# Substitutions in a nanobody against a Macrococcus canis capsid protein

The starting design is a nanobody (VHH) modelled against a putative minor capsid protein from Macrococcus canis. All structures and binding changes described here are computed, and none has been checked by measurement.

Target sequence: MTQLPLSFLIHEMEYHEFYGSDSWDTDLYRDPVTVKNIRFDETTVYSKDLTERKIVANGVVFVDGFHSTPILDYKEESKVYINGKKYIIVKVIPCYQPQSNTIHHYELEVV

Starting nanobody: EVQLVESGGGVVQPGGSLRLSCVASRITYRLYFMAWYRQTPGNQRDWLATIFIGDITDYADSVKGRFTVSRDNAKNTVYLQMNSLRPEDTALYYCRDNRYDYWGQGTLVTVSS

The two are predicted to dock like this:
């Protein structure tokens, strides 16, 4: 399966990994990492619950398993900056190669 | 509960063509990472084609040049155009949302005289 092309991966983000909260319930983040060659698609993501449609995200970041650098294990509750705007990762969706456990790309749902 | 419903299967002669459709049940559903598979009795499902966001596509070697995957987001539908069909293309064809491991029920394609 071919990777996402560089011509699609035109954005970058500053990723701050969440690693806990202090005694004052302040969220703690590791030093920022710039992740290059990603795609940010600002779109509304709705829940799968058919009884009540809820907005669960305001955008999706596509991180290619080959072209995006560095390669990271993304964590929920981490913050990212894209074009100077702050987002919080609410869901990490690993997308695999066919019939394999090798990552093709990640989809990061952000709010 | 999002359902994927395949259609367009049938009986066709060798060399013929069919277009399969995969409709998602909710109009707000996003078709970011959709794939087609097929299965013959007693075998694993074989990957055929994938369409990603931005209409980026990929194909298994066995179907390159004969099959084309496409998407119509306004209709919440993914298509598989199958040309130059052969008897070995006889199978149950599935669409899959690879993000959530959702599968349709399949549509049967039979290629025979």
């Amino acid at each position: 399966m071919t990777q996402l092309p560089l011509s699609f991966l035109i954005h970058e983000m500053e990723y701050h990994e969440f690693y806990g909260s202090d005694s004052w319930d302040t969220d703690l983040y590791r030093d920022p990492v710039t992740v290059k060659n990603i795609r940010f698609d600002e779109t509304t993501v709705y829940s799968k619950d058919l009884t009540e449609r809820k907005i669960v995200a305001n955008g999706v970041v596509f991180v290619d398993g080959f072209h995006s650098t560095p390669i990271l294990d993304y964590k929920e509750e981490s913050k990212v900056y894209i074009n100077g705007k702050k987002y919080i990762i609410v869901k990490v969706i690993p997308c695999y190669q066919p019939q394999s456990n090798t990552i093709h790309h990640y989809e990061l749902e952000v709010v | 509960e999002v359902q994927l419903v395949e259609s367009g299967g049938g009986v066709v002669q060798p060399g013929g063509s069919l277009r399969l459709s995969c409709v998602a049940s909710r109009i707000t559903y996003r078709l970011y990472f959709m794939a087609w598979y097929r299965q013959t009795p007693g075998n694993q499902r074989d990957w055929l084609a994938t369409i990603f966001i931005g209409d980026i596509t990929d194909y298994a070697d066995s179907v390159k040049g004969r099959f084309t995957v496409s998407r119509d987001n306004a209709k919440n539908t993914v298509y598989l155009q199958m040309n130059s069909l052969r008897p070995e293309d006889t199978a149950l064809y599935y669409c899959r949302d690879n993000r959530y491991d959702y599968w349709g029920q399949g549509t049967l394609v039979t290629v025979s005289s």

Numbering runs sequentially along each chain. In the binder's CDR2, Phe52, Ile53 and Ile56 cover a largely nonpolar target patch that includes Leu4, Pro5, Phe8 and Phe62. CDR1 sets Tyr32 against target Phe62 and Phe33 against target Cys95 and His105. From CDR3, Arg99 forms a salt bridge with target Glu107. Each candidate is compared with the parent sequence, the best design up to that point.

## F33Y/F52Y/I53F

What does F33Y/F52Y/I53F do? It is predicted to weaken binding, so the parent sequence stays. Binder Phe33 and Phe52 both lie against target Met1 and His105, and Ile53 meets target Phe8 and Phe62. Added hydroxyls and a larger side chain may crowd this area, but the candidate has no reliable pose to show it.

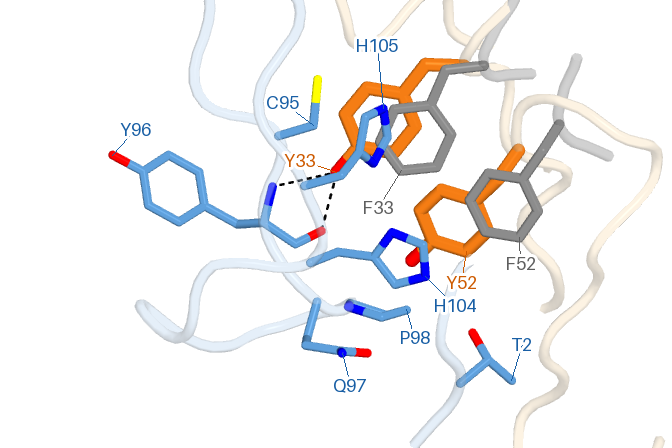
F33Y/F52Y near target Cys95, His104 and His105, with old side chains gray, new ones orange and target residues blue. In every panel, a dashed line is a polar contact in that particular model; the discussion ignores those that don't recur across predictions.

## R30D/I53F

How does R30D/I53F fare? This candidate is predicted to bind worse. Binder Arg30 only grazes target Thr43, whereas Ile53 nestles against target Phe8, Asp41 and Phe62. A ring could fit there less well than a branched chain, though the new pose is uncertain and the charge reversal may also matter.

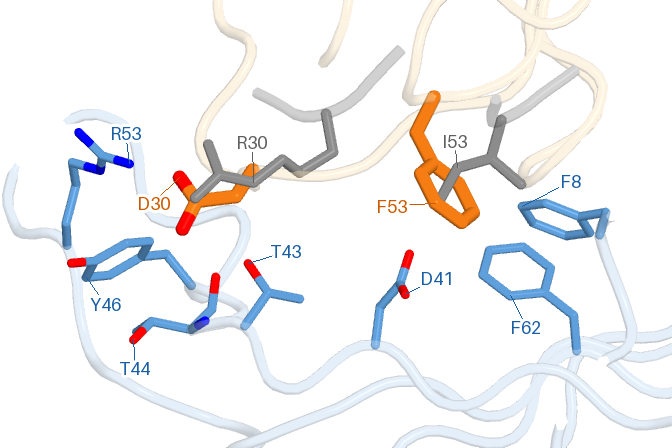
R30D/I53F with target Phe8, Thr43 and Phe62.

## R30D/F52Y/I56V

What follows from R30D/F52Y/I56V? Affinity is expected to fall sharply. Besides reversing a charge, it adds a hydroxyl beside target His104 and His105 and shortens the binder side chain resting on target Pro5 and Phe8. With no dependable pose, the loss cannot be assigned to one substitution.

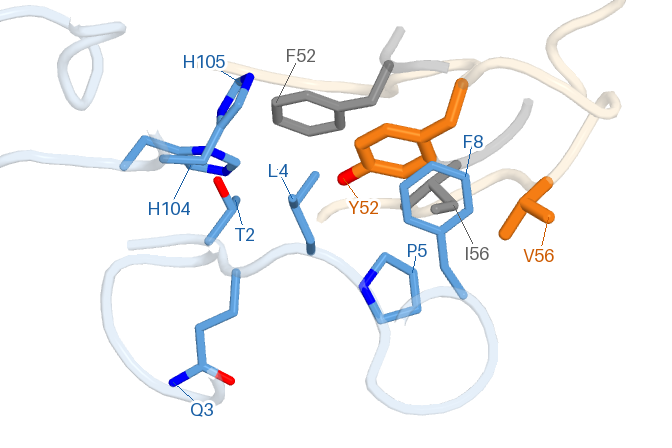
F52Y/I56V beside target Pro5, Phe8, His104 and His105.

## T28S/Y32L/R99Y

How does T28S/Y32L/R99Y compare? By the score, it is far inferior. In the parent sequence, Thr28 touches target Tyr46 and Arg53, Tyr32 covers target Val60, Phe62 and Glu107, and Arg99 pairs with that glutamate. Tyrosine cannot keep the salt bridge, a plausible cost, although the new contacts are unresolved.

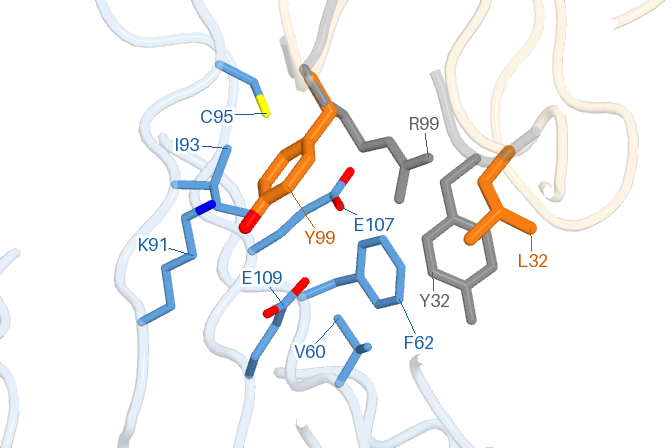
Y32L/R99Y laid onto the earlier pose, near target Val60, Phe62 and Glu107.

## R30F/Y32D

What happens with R30F/Y32D? The pair is expected to reduce affinity, and its placement is uncertain. Binder Arg30 has little contact to lose, but Y32D removes a ring from target Val60 and Phe62 and could bring a negative charge near target Glu107. Lost packing and repulsion may both contribute.

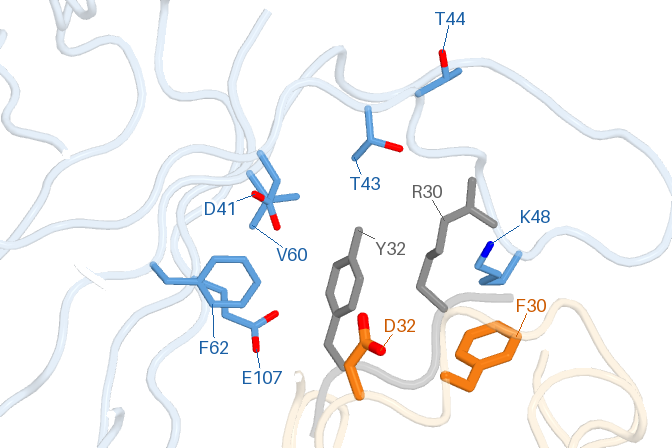
R30F/Y32D with target Thr43, Val60, Phe62 and Glu107.

## G54A/I56V

What does G54A/I56V change? It is predicted to strengthen binding and becomes the parent sequence. Binder Gly54 hardly reaches target Phe8, while alanine's methyl group meets both Phe8 and Pro5. Binder Val56 keeps target Pro5 and exchanges Phe8 for Thr2. Together they may fit this nonpolar patch more closely.

Elsewhere, binder Gln3, Trp47 and Phe52 pick up target Leu50, Gln99 and Pro98, respectively. Binder Tyr32 leaves target Val60, and Phe33 leaves target Met1 and His105.

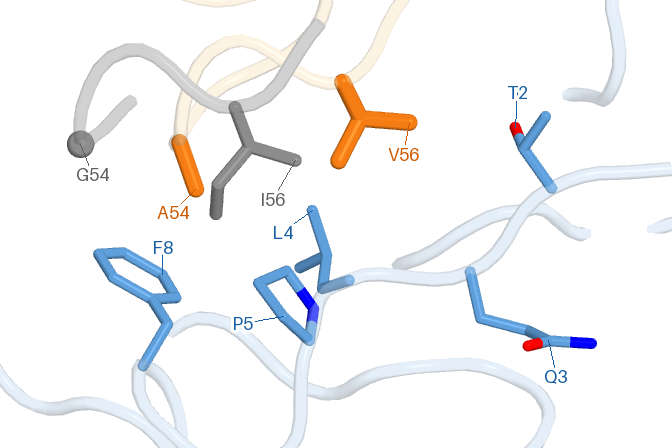
G54A/I56V beside target Thr2, Pro5 and Phe8.

## I53L/T57V/Y102V

Where does I53L/T57V/Y102V lead? The candidate is predicted to bind much worse and has no clear pose. Binder Ile53 now sits against target Leu4, Phe8 and Phe62, Tyr102 leans on target Lys48, and Thr57 makes little contact. Leucine's different branching or the loss of the tyrosine ring could loosen the fit.

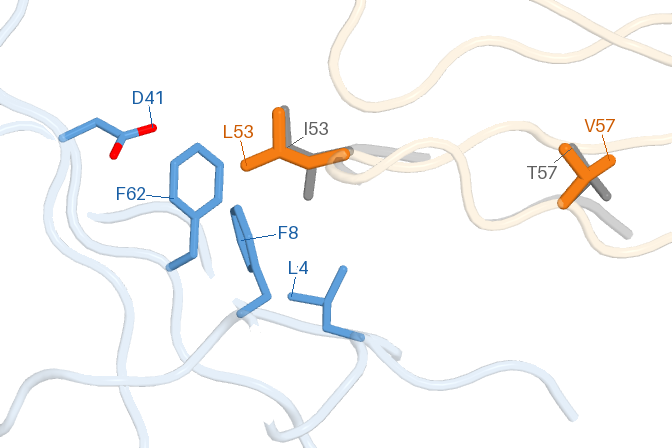
I53L/T57V with target Leu4, Phe8 and Phe62.

## D58E/Y102A

What is the effect of D58E/Y102A? It is expected to reduce affinity greatly. Binder Asp58 contacts target Thr2 and Pro98, and glutamate keeps its charge while adding length. Alanine removes the ring lying along target Lys48, the more drastic chemical change, but no trustworthy pose separates the two effects.

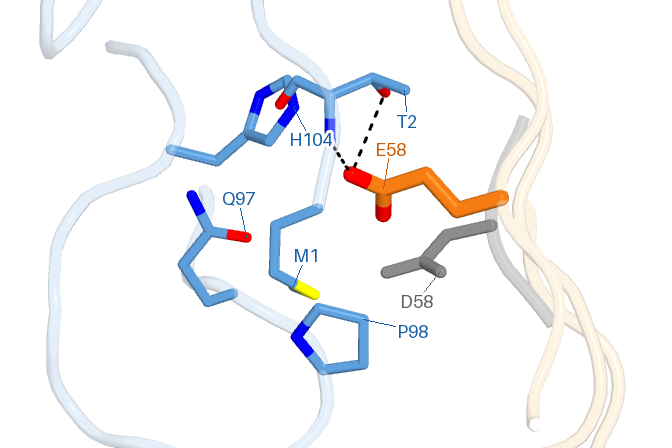
D58E near target Met1, Thr2 and Pro98.

## Y32R/F52Y/I53Y

How does Y32R/F52Y/I53Y turn out? Much weaker binding is predicted. Binder Tyr32 and Ile53 share target Phe62, while Phe52 meets target Pro98 and His104. Putting a charge and a bulky polar ring around Phe62 may disrupt its nonpolar contacts, though the resulting arrangement is unknown.

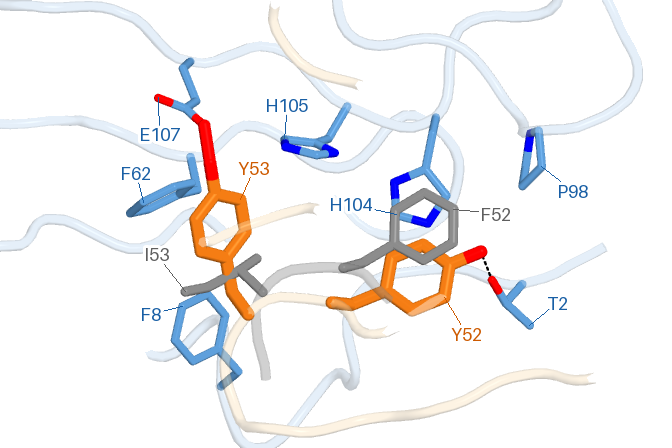
F52Y/I53Y with target Phe8, Phe62, Pro98 and His104.

## F52Y/A54D/Y100H

What about F52Y/A54D/Y100H? It is far inferior by the score and cannot be placed reliably. Alongside the hydroxyl added at binder position 52, aspartate puts a charge where Ala54 touches nonpolar target Pro5 and Phe8, probably at a cost in desolvation. Histidine may also fail to reproduce binder Tyr100's contact with target Ile93 and hydrogen bond to Glu109.

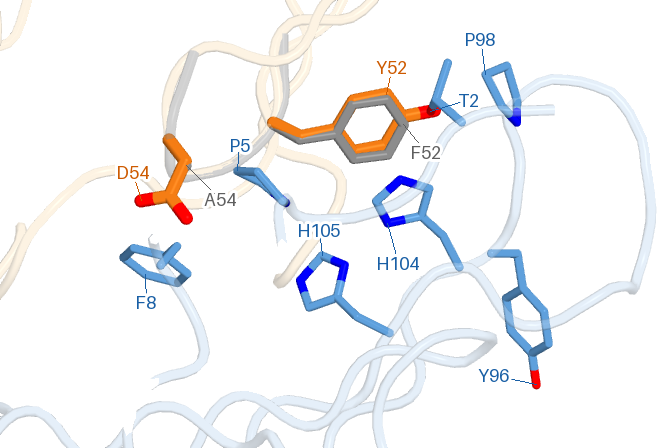
F52Y/A54D laid onto the earlier pose, near target Pro5, Phe8 and His104.

## T50E/R99Y/Y102L

What does T50E/R99Y/Y102L do? It is predicted to weaken binding substantially. The binder gives up Arg99's salt bridge to target Glu107 and Tyr102's ring against target Lys48, and gains an acid where Thr50 skims target Pro98. The lost charge pair is a reasonable suspect, but the pose is unsettled.

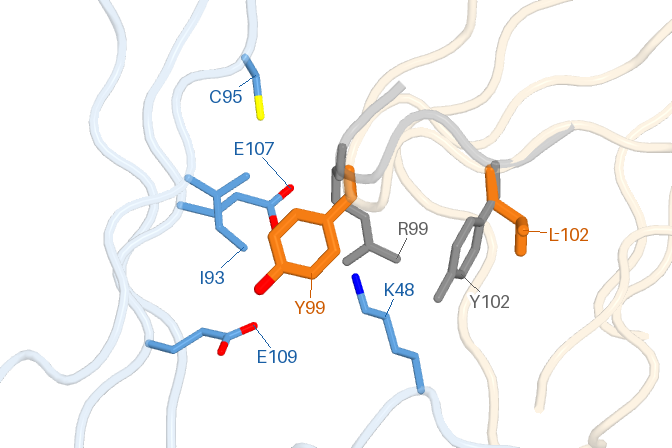
R99Y/Y102L laid onto the earlier pose, near target Lys48, Ile93 and Glu107.

## R30G/F52Y/I53G

How does R30G/F52Y/I53G fare? Expected affinity drops steeply, and no firm pose emerges. Glycines can supply neither binder Arg30's current hydrogen bond to target Thr43 nor Ile53's packing against target Leu4, Phe8 and Phe62. They may also make the loops more flexible. The part played by F52Y is unclear.

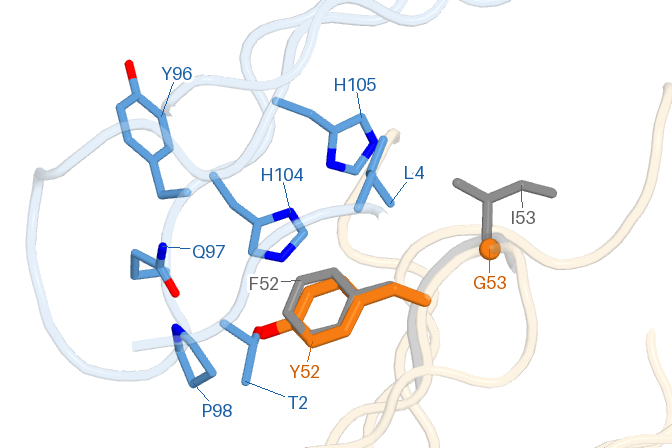
F52Y/I53G laid onto the earlier pose, near target Leu4, Pro98 and His104.

## R26Y/Y32K/F33Y

What comes of R26Y/Y32K/F33Y? This candidate is predicted to bind far worse. Binder Arg26 hydrogen-bonds to the backbone of target Asp49 and Leu50, Tyr32 covers target Phe62 and Glu107, and Phe33 touches target Cys95. The replacements' contacts are uncertain, but lysine's charge may be a poor trade for a broad ring, even beside a glutamate.

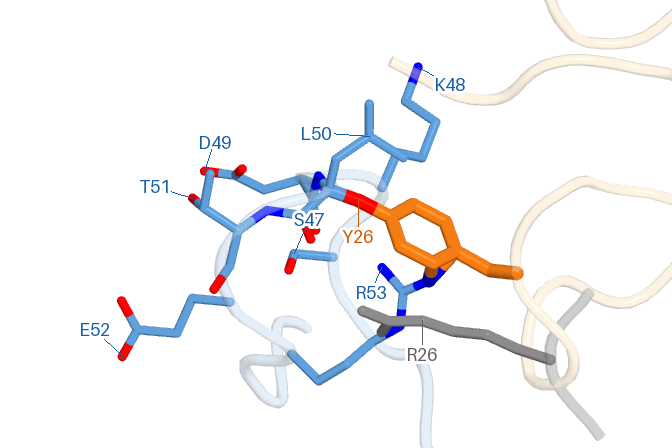
R26Y beside target Asp49, Leu50 and Arg53.

## I53L/A54G/N98E

How does I53L/A54G/N98E compare? The score puts it far below the parent sequence. It reshapes binder residue 53 against target Phe8 and Phe62, removes the methyl touching target Pro5 and Phe8, and adds a charge where Asn98 has no lasting contact. Poorer packing around Phe8 is plausible, though no dependable pose confirms it.

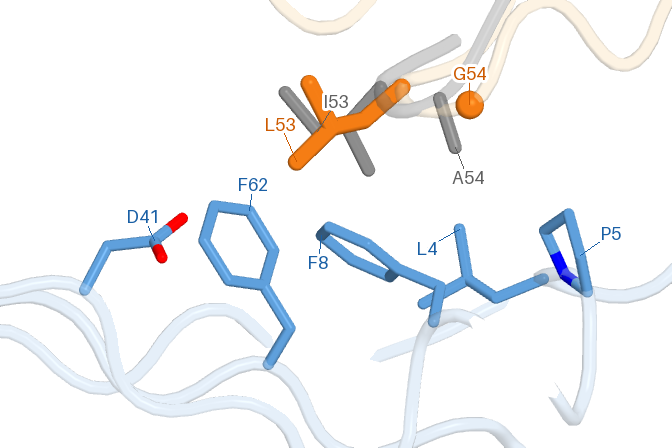
I53L/A54G with target Leu4, Pro5, Phe8 and Phe62.

## F52Y/D58E/N98Q

What happens with F52Y/D58E/N98Q? It is expected to enhance affinity, and all three substitutions are carried forward. Binder Tyr52 keeps target His104 and trades Pro98 for His105, which binder Phe33 also regains. Glu58 retains target Thr2 and Pro98, and the longer Gln98 just reaches target Tyr96, Gln97 and Pro98.

A polar ring may suit the histidines, but no substitution can be credited alone. F52Y and D58E also appear in inferior candidates, suggesting that those losses depend on the accompanying substitutions.

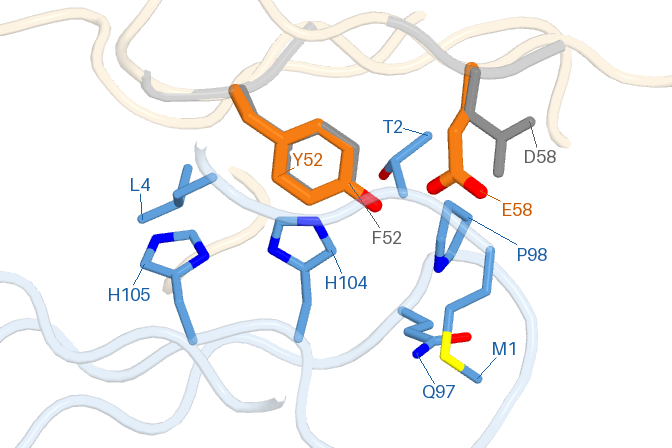
F52Y/D58E near target Thr2, Pro98, His104 and His105.

## R26F/R30S/F33A

What does R26F/R30S/F33A change? It is predicted to strengthen binding greatly and becomes the parent sequence. Binder Arg26, here hydrogen-bonded to the backbone of target Ser47 and Asp49, gives way to a ring lying against target Leu50 and Arg53. Ser30 makes no persistent contact, and Ala33 only brushes target Cys95 and His105, which the phenylalanine covers.

Binder Glu1 gains a backbone hydrogen bond with target Lys48 as binder Val2 leaves it, while Val56 picks up target Leu4 and Glu58 picks up target Met1. The new ring may anchor one edge while the smaller residue 33 lets the binder settle, but these effects are not isolated.

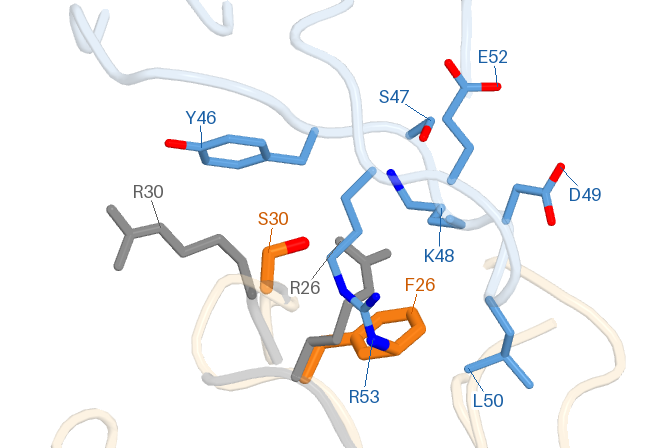
R26F/R30S with target Lys48, Leu50 and Arg53.

## T50W/T57Q/R99V

What is the effect of T50W/T57Q/R99V? The candidate is predicted to bind much worse and is not kept. Binder Trp50 gains packing against target Pro98 and His104, Gln57 has no stable contact, and Val99 keeps target Ile93 but loses Cys95 and the Glu107 salt bridge.

The pose shifts, parting binder Tyr32 from target Glu107, Ala54 from target Pro5 and Gln98 from the backbone of target Tyr96. New interactions, including a salt bridge from binder Asp97 to target Lys48, apparently do not compensate. The missing arginine, the bulky tryptophan or both could be responsible.

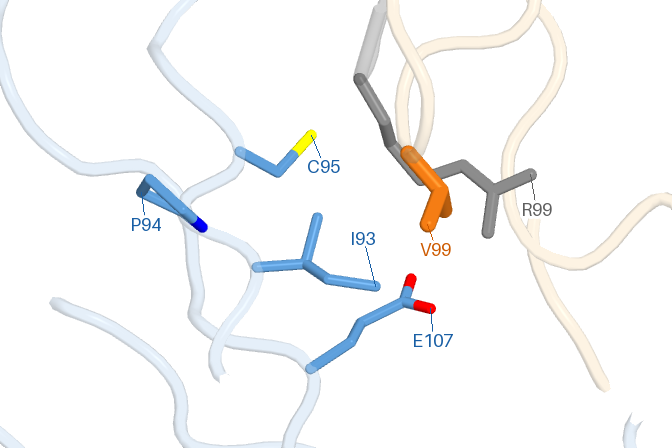
R99V beside target Ile93, Cys95 and Glu107.

## The resulting design

The best design overall carries R26F/R30S/F33A/F52Y/G54A/I56V/D58E/N98Q. It is predicted to bind far better than the start, with a confidently modelled interface.

Final nanobody: EVQLVESGGGVVQPGGSLRLSCVASFITYSLYAMAWYRQTPGNQRDWLATIYIADVTEYADSVKGRFTVSRDNAKNTVYLQMNSLRPEDTALYYCRDQRYDYWGQGTLVTVSS

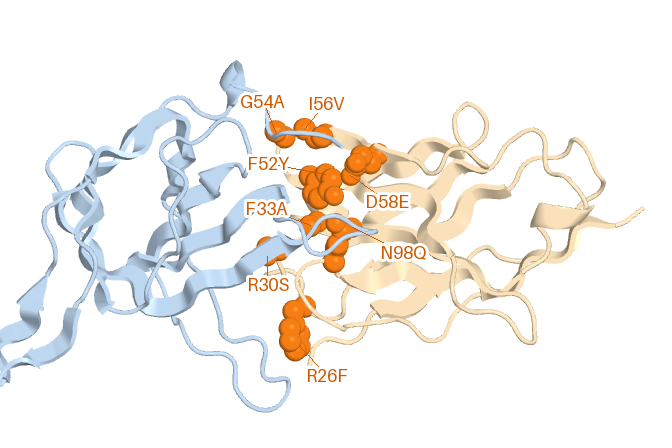
The whole final complex, with the target pale blue, the binder pale orange and side chains that differ from the start as orange spheres.

What does this target want from a binder? The predictions favor compact nonpolar side chains over target Leu4, Pro5, Phe8 and Phe62, supplied by binder Ile53, Ala54 and Val56. They favor rings at binder Phe26 against target Leu50 and Arg53, Tyr32 against target Phe62 and Glu107, and Tyr52 against target His104 and His105. Polar links complete the interface: binder Arg99 pairs with target Glu107, while Glu58 and Gln98 hydrogen-bond to the target backbone at Met1 and Tyr96, respectively. Small residues suffice at binder positions 30 and 33.

The predictions disfavor every candidate that replaces binder Tyr32, Ile53, Arg99 or Tyr102, even with a swap as mild as I53L. The same holds for those that enlarge Thr50 or turn Ala54 into aspartate or glycine. Because the substitutions always come in groups, these are patterns across combinations, and the effect of each alone remains an inference.